A tyrosine stands at the very end of a helix, just where the chain turns into a loop. It is our landmark on the target, a MarR-family DNA-binding transcriptional regulator from Thalassospira.

Here is the target: MKSEKSEFDLHRFLPFLMHHASEKVSLGFRDIYRDRYRMTRSEWRVLATLGQYGALTATEIVTHTGLHKTKVSRAVFSIEQRRWLRRAQNENDRRVHRLELTSQGQSAFQSLCEAGVAYDKKVRDFLGDADFKRLSDLLTKLNDL

And here is our starting binder, an antibody Fv: VH: QVQLQESGPGLVKPSETLSLTCTVSGFSISFAHLHWVRQAPGKGLEWLGVIRPKLGTYYNTPFTSRLTISVDTSKNQFSLKLSSVTAADTAVYYCARQYQSYLDHWGQGTLVTVSS VL: EIVLTQSPDFQSVTPKEKVTITCRASQSVSTNLHWYQQKPDQSPKLLIKHASTLASGIPSRFSGSGSGTDFTLTINSLEAEDAATYYCQQESGSSITFGQGTKLEIK

Folding the sequences together gives this model.
Amino acid sequence: MKSEKSEFDLHRFLPFLMHHASEKVSLGFRDIYRDRYRMTRSEWRVLATLGQYGALTATEIVTHTGLHKTKVSRAVFSIEQRRWLRRAQNENDRRVHRLELTSQGQSAFQSLCEAGVAYDKKVRDFLGDADFKRLSDLLTKLNDL
Amino acid sequence: QVQLQESGPGLVKPSETLSLTCTVSGFSISFAHLHWVRQAPGKGLEWLGVIRPKLGTYYNTPFTSRLTISVDTSKNQFSLKLSSVTAADTAVYYCARQYQSYLDHWGQGTLVTVSS
Amino acid sequence: EIVLTQSPDFQSVTPKEKVTITCRASQSVSTNLHWYQQKPDQSPKLLIKHASTLASGIPSRFSGSGSGTDFTLTINSLEAEDAATYYCQQESGSSITFGQGTKLEIK
Repeated sequence: MKSEKSEFDLHRFLPFLMHHASEKVSLGFRDIYRDRYRMTRSEWRVLATLGQYGALTATEIVTHTGLHKTKVSRAVFSIEQRRWLRRAQNENDRRVHRLELTSQGQSAFQSLCEAGVAYDKKVRDFLGDADFKRLSDLLTKLNDL
Repeated sequence: QVQLQESGPGLVKPSETLSLTCTVSGFSISFAHLHWVRQAPGKGLEWLGVIRPKLGTYYNTPFTSRLTISVDTSKNQFSLKLSSVTAADTAVYYCARQYQSYLDHWGQGTLVTVSS
Repeated sequence: EIVLTQSPDFQSVTPKEKVTITCRASQSVSTNLHWYQQKPDQSPKLLIKHASTLASGIPSRFSGSGSGTDFTLTINSLEAEDAATYYCQQESGSSITFGQGTKLEIK
């Protein structure tokens, strides 16, 4: 580690590195859901969030994805137009609708999950198993800053 | 490979606080929905509550005054504290991970006995 | 608050018989009703998800059906290893409810 001289270099700055690595890795998977279903990244992230957690409110989707509420609203509308999600009233608060995948939405999500497993293996093979594990552990640790 | 494992004292005195920890691996705890479920000897499954680190906690109504579920993401752990215990709190305690609307992975369970 | 009521509470069964267990919800849960098998001294194991879909690794002699409030778990040809307690489960508003359980024993 060479830190005796603390000149700032943007291209070694961790936020810059993480942003660009994240974009590069994400683009490889984006081609799959774009080509297969003509989905945007925001639509994929909303679909995957509902697929992972089951029924959620729009506010809960915003919190889980970190997307701006306008992007979530547009993605929800688009997925709903595909008939891949539906609205269900919550028994505890009838003004709040939970959003959940239909059987068609579940099928699309499952298809992309299978592609995701294959894509994740491709990344693992590129980095090697030991480095992939170390990177995953470090990224998880960074969530605690 | 997803794993959950409960740990904590097997014996707790009446009126004290039952404290358990579930250690998880194979997934991101920060994005998970994580549950405590218990089972008294010879009885059915009883849901205690869920912690969703990004969205907050929900407790089963009978436990709202005594139960605290918390998370320590740096240790990959979430915990249960149940105050003012009695013999009725003797049970096997399970931690579990939610996928969609079901619990897809469970810990092995740990018996906690409340006795003098 | 959704209550799940199973029937029967207990059933003594002969191998190779068809066994039917029911679960009734106090309100509609659509198809968001799941079944678990719990053998003595073991954790519950997911058996059927979304009313009718077998979980991974579950034998085809198990099946599930139903929607709304009335659900059925069927074991078409009971094997000795199927002696266990069975629970139905739903999730609503981030809360989970289990049925009271149905214990199957071999005659």

Every structure and every effect on binding here is computed, and none is measured. Residues are numbered sequentially along each chain, so our tyrosine is target Y53, and antibody positions follow no standard scheme. We compare each candidate with the current lead, beginning with the starting design.

## Candidate 1

We begin in CDR-H3 with heavy-chain Q100L. The glutamine hydrogen-bonds to target Q106 and the backbone of G51, while its own backbone pairs with that of target Q52.

The modelled interaction gets much weaker, and the antibody can no longer be placed reliably. Leucine probably brings bulk to a polar spot without being able to replace the side-chain hydrogen bonds.

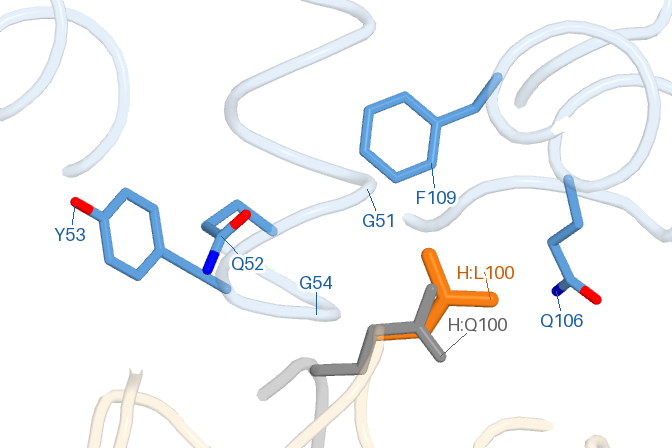
Heavy-chain Q100L, with the old side chain in gray, the new one in orange, and target residues including G51, Q52 and Q106 in blue. These views use one predicted model apiece and draw its polar contacts as dashes; the text goes by what most predictions agree on, which may be fewer bonds.

## Candidate 2

Next comes heavy-chain H33F, in CDR-H1. This histidine rests against target Y53 and hydrogen-bonds to H64.

The modelled interaction is about as strong as before, so we keep the starting design. Phenylalanine lies against target Y53 and L56 but cannot bond to H64, which also loses touch with heavy-chain K54 and L55. New hydrophobic contact may roughly pay for those losses.

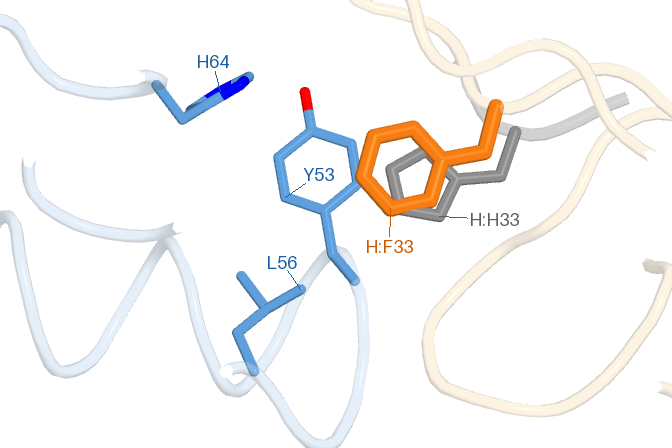
Heavy-chain H33F beside target Y53, L56 and H64.

## Candidate 3

What about a charge? Light-chain E91A removes a CDR-L3 glutamate that forms a salt bridge with target R98.

There is little change in the modelled interaction, and the current lead stays. Alanine makes no lasting contact, while heavy-chain Q98 gains a hydrogen bond to the backbone of target Y53. Perhaps the salt bridge is worth little, or perhaps the new bond compensates.

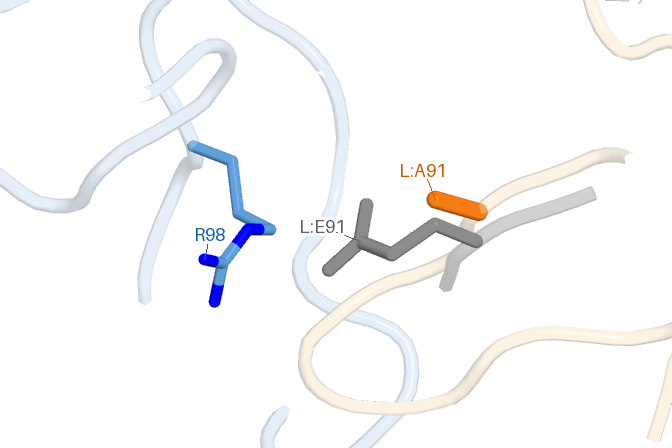
Light-chain E91A with target R98.

## Candidate 4

Back in CDR-H3, heavy-chain Y99N replaces a tyrosine that leans on target Q52.

The modelled interaction weakens. Asparagine hydrogen-bonds to Q52, and neighbouring heavy-chain Q100 trades its bond to target G51 for contacts with F109 and Q110. The salt bridge to target R98 goes, as does the contact between heavy-chain K54 and target H64. The ring may help seat the loop in a way a small polar group cannot.

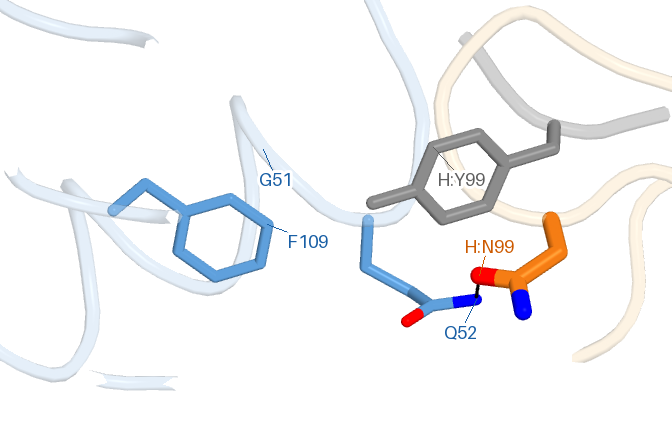
Heavy-chain Y99N near target G51, Q52 and F109.

## Candidate 5

Now we have a pair, heavy-chain A32Y/Q100L. The CDR-H1 alanine has no regular partner, and the glutamine bonds to target G51, Q52 and Q106.

We get a far weaker modelled interaction, with no dependable binding geometry. Q100L does that alone, so we learn little about A32Y except that it offers no rescue.

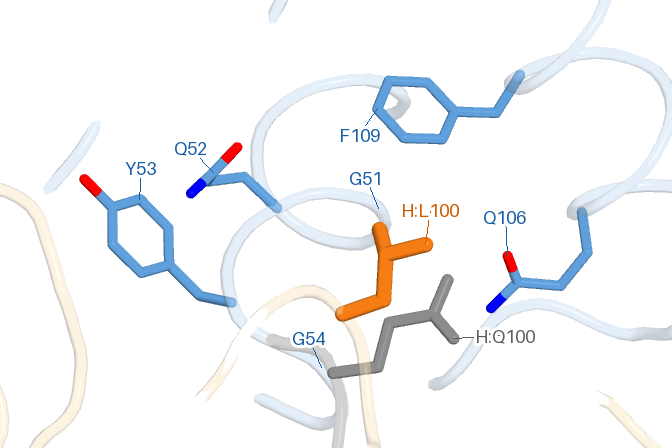
Heavy-chain Q100L among target G51, Q52, Y53 and Q106.

## Candidate 6

Heavy-chain F31Y/Y99R alters both CDR-H1 and CDR-H3. F31 uses its backbone to hydrogen-bond to target Y53, and Y99 lies against target Q52.

Together they make the modelled interaction weaker. Y31 keeps the backbone bond and reaches target H64, which heavy-chain K54 lets go, while R99 still touches Q52. Given Y99N, I suspect the missing ring at 99, but these mutations are not separated.

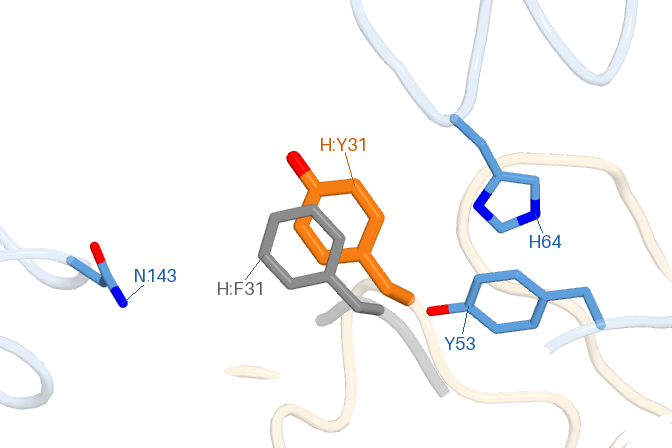
Heavy-chain F31Y with target Y53, H64 and N143.

## Candidate 7

Heavy-chain H33I puts a branched aliphatic side chain where histidine meets target Y53 and H64.

Here the modelled interaction weakens sharply, leaving no trustworthy contacts to inspect. Since phenylalanine is tolerated, losing the hydrogen bond is unlikely to be the whole cause. A flat ring against Y53 seems to matter.

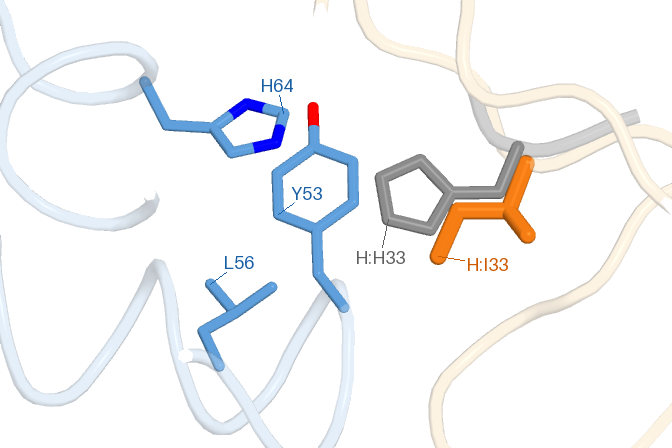
Heavy-chain H33I next to target Y53, L56 and H64.

## Candidate 8

Consider heavy-chain R52F/Q98L. R52, in CDR-H2, forms a salt bridge with target E60, while Q98, in CDR-H3, only grazes target Y53.

The modelled interaction becomes much weaker, and the arrangement of the complex is uncertain. Taking away the charged partner of E60 is a plausible cause, although Q98L could contribute too.

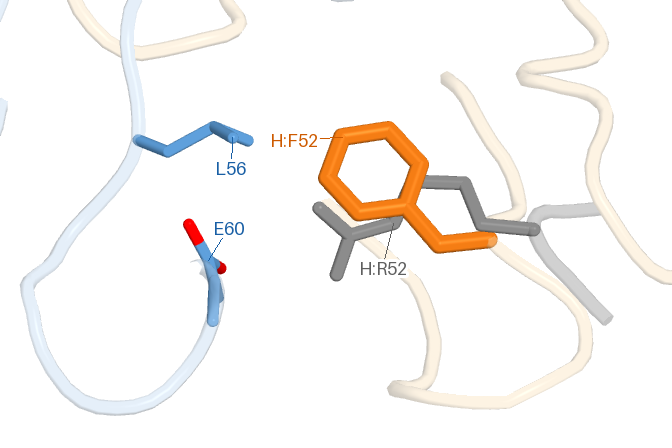
Heavy-chain R52F beside target L56 and E60.

## Candidate 9

Heavy-chain L55F/Q98Y introduces aromatic rings. The CDR-H2 leucine nestles against target E60, T63 and H64, and Q98 sits at the fringe of target Y53.

The result is a much weaker modelled interaction, without a convincing placement. Either ring might be too large for its space, and we cannot say which.

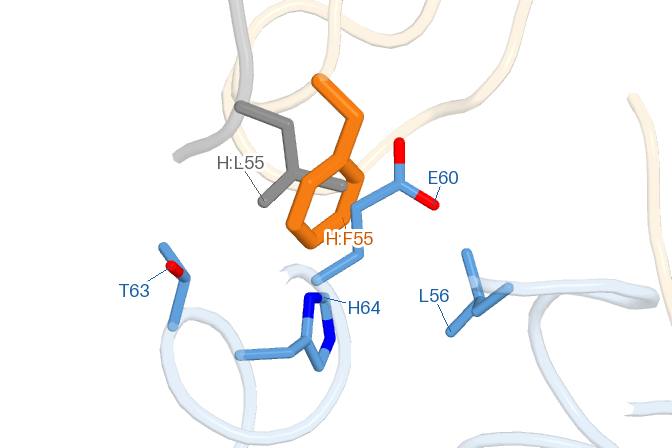
Heavy-chain L55F with target L56, E60, T63 and H64.

## Candidate 10

Heavy-chain Q100S shortens the residue that bonds to target G51, Q52 and Q106.

The modelled interaction gets stronger, and this becomes the current lead. Serine pairs backbone to backbone with target Q52 and now G54. Heavy-chain Q98 bonds to the backbone of target Y53, and light-chain H50 takes over target Q106, touching it and hydrogen-bonding to it. A smaller side chain probably lets the main chains fit together more closely.

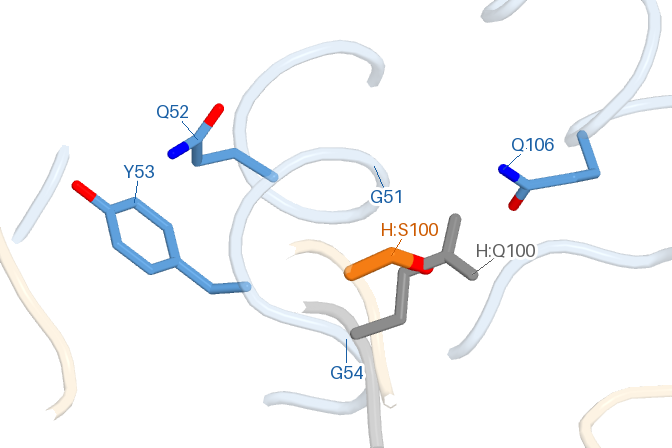
Heavy-chain Q100S among target G51, Q52, G54 and Q106.

## Candidate 11

On that lead we make heavy-chain S30H/S100G. S30, in CDR-H1, has no persistent contact, and S100 pairs with the backbone of target Q52 and G54.

The modelled interaction strengthens, and we carry both mutations forward. H30 lies against target T140, N143 and D144, hydrogen-bonding to D144, while G100 adds a backbone bond to target G51. Heavy-chain F31 also meets target N143, and light-chain S94 bonds to target R98. The gain could come from histidine's new patch, glycine's backbone freedom, or both.

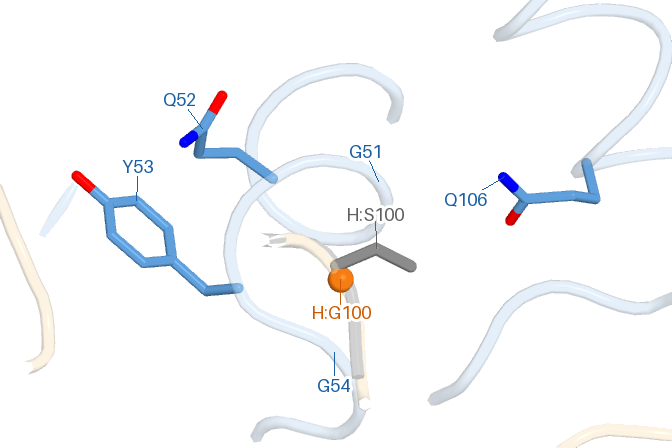
Heavy-chain S100G alongside target G51, Q52, Y53 and G54.

## Candidate 12

Heavy-chain Y99H exchanges one ring for another. In the current lead, the tyrosine contacts both target Q52 and F109.

With histidine, the modelled interaction is weaker. It only brushes Q52, and the bond from light-chain S94 to target R98 disappears. Apparently the smaller, more polar ring cannot cover the same surface.

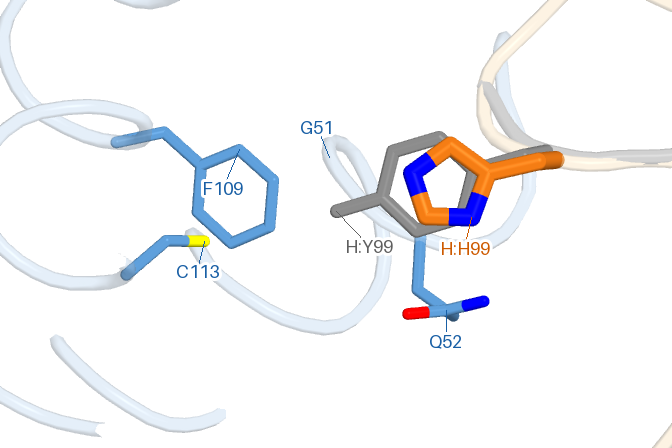
Heavy-chain Y99H near target Q52, F109 and C113.

## Candidate 13

Next is heavy-chain S28E/Y99T. S28, in CDR-H1, just skims target T140, while Y99 rests on target Q52 and F109.

The modelled interaction loses a great deal of strength. E28 hardly reaches target T140 and N143, and T99 hardly reaches Q52. Heavy-chain H30 and F31 lose their packing against target D144 and N143 respectively, and light-chain S94 releases target R98. This fits a need for tyrosine at 99, though placing a glutamate near the acidic D144 may also cost something.

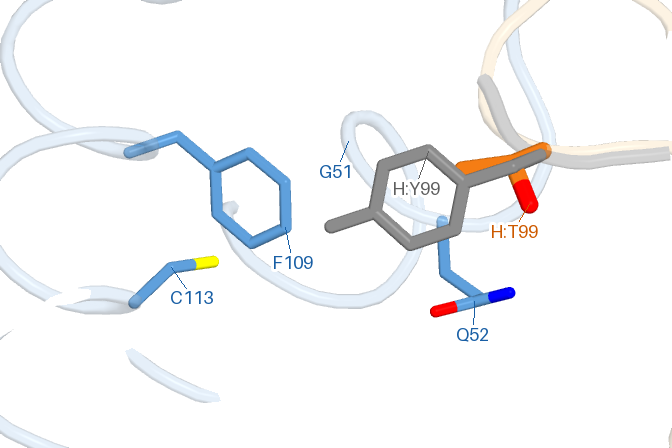
Heavy-chain Y99T with target Q52, F109 and C113.

## Candidate 14

This candidate spans the chains, with heavy-chain G100L/light-chain G93D. G100 bonds to the backbone of target G51, Q52 and G54, while G93, in CDR-L3, has only glancing contact with target R98.

The modelled interaction is far weaker, and no reliable complex emerges. Leucine at 100 is the likely cause, given its earlier behaviour, but the aspartate's own effect remains unknown.

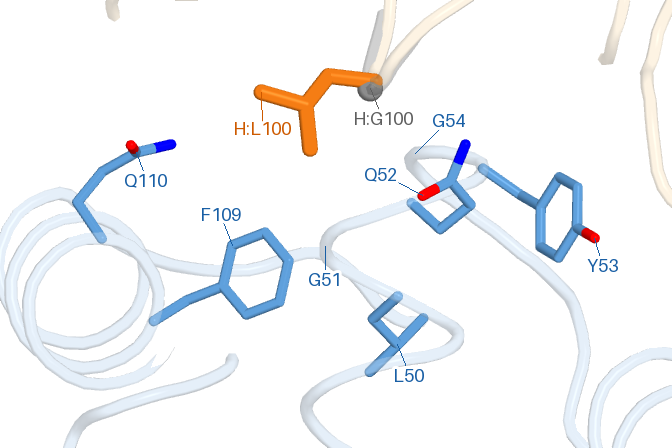
Heavy-chain G100L surrounded by target G51, Q52, G54 and F109.

## Candidate 15

Now take heavy-chain F31Y/light-chain S30Q. F31 bonds through its backbone to target Y53 and touches N143. The CDR-L1 serine lies just within reach of target R86 and E100.

This pair weakens the modelled interaction. Yet Y31 keeps its contacts and adds a hydrogen bond to N143, and Q30 both lies against R86 and bonds to it. The contacts do not explain the loss.

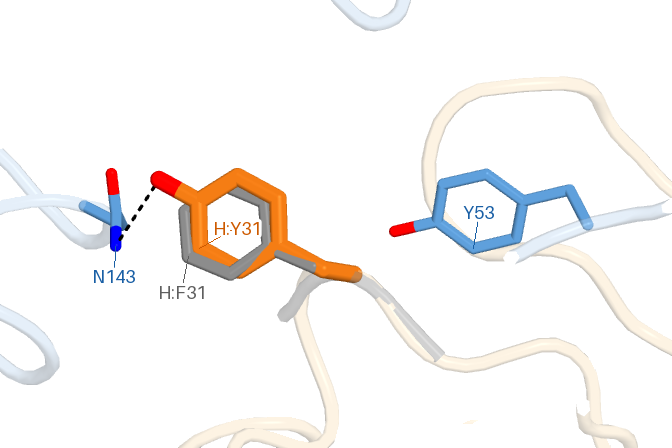
Heavy-chain F31Y beside target Y53 and N143.

## Candidate 16

Heavy-chain H33Y replaces the histidine that sits against target Y53 and H64 and hydrogen-bonds to the latter.

The modelled interaction grows stronger, and we keep the mutation. Tyrosine preserves those contacts. Light-chain E91 gains a bond to the backbone of target A55, while heavy-chain Y99 leaves target F109 and light-chain S94 leaves target R98. Tyrosine offers the ring that isoleucine lacks and the polar group that phenylalanine lacks. Its advantage over histidine is less clear, and may reflect a small shift in how the antibody sits.

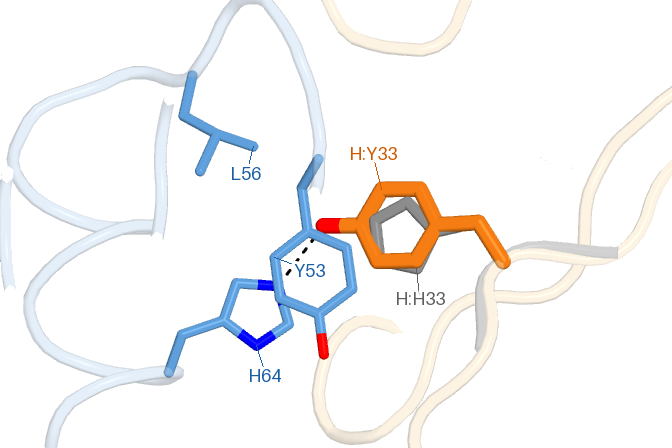
Heavy-chain H33Y with target Y53, L56 and H64.

## What the target wants

Candidate 16 is our best design overall. It carries heavy-chain S30H/H33Y/Q100G, and its modelled interaction is much stronger than that of the start.

Here is its sequence: VH: QVQLQESGPGLVKPSETLSLTCTVSGFSIHFAYLHWVRQAPGKGLEWLGVIRPKLGTYYNTPFTSRLTISVDTSKNQFSLKLSSVTAADTAVYYCARQYGSYLDHWGQGTLVTVSS VL: EIVLTQSPDFQSVTPKEKVTITCRASQSVSTNLHWYQQKPDQSPKLLIKHASTLASGIPSRFSGSGSGTDFTLTINSLEAEDAATYYCQQESGSSITFGQGTKLEIK

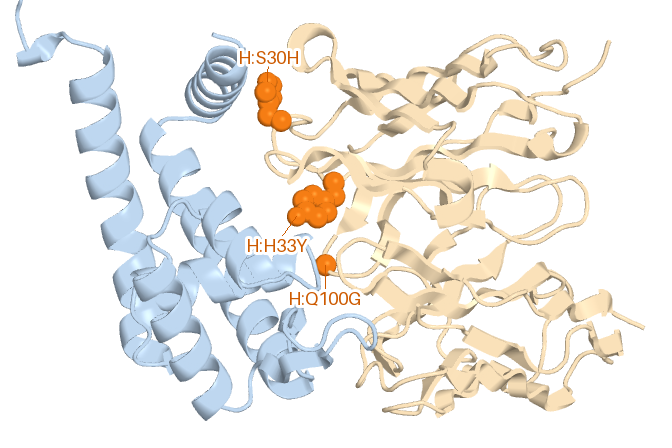
The whole final complex, with the target pale blue, the binder pale orange, and side chains that differ from the start as orange spheres.

The predictions favor a binder that follows the target backbone around Y53. Heavy-chain 100 does best small, as serine or, alongside H30, as glycine, pairing with target Q52 and G54. Heavy-chain F31 and Q98 hydrogen-bond to Y53 itself, and light-chain H50 attends to target Q106.

They also favor an aromatic ring at heavy-chain 33, preferably tyrosine, against target Y53 and H64, and tyrosine at heavy-chain 99 against target Q52. Further out, the preferred design has heavy-chain H30 at target D144, positively charged R52 at target E60, and aliphatic L55 along the helix bearing E60, although these positions are only tested in pairs of mutations. The light-chain salt bridge to target R98 appears dispensable.

The predictions argue against leucine at heavy-chain 100, isoleucine at 33, and giving up the tyrosine at 99. More tentatively, they discourage phenylalanine at heavy-chain 52 or 55, hydrophobic replacements at 98, and tyrosine at 31. On this surface, they seem to favor a close backbone fit and well-placed rings over simply adding hydrogen bonds.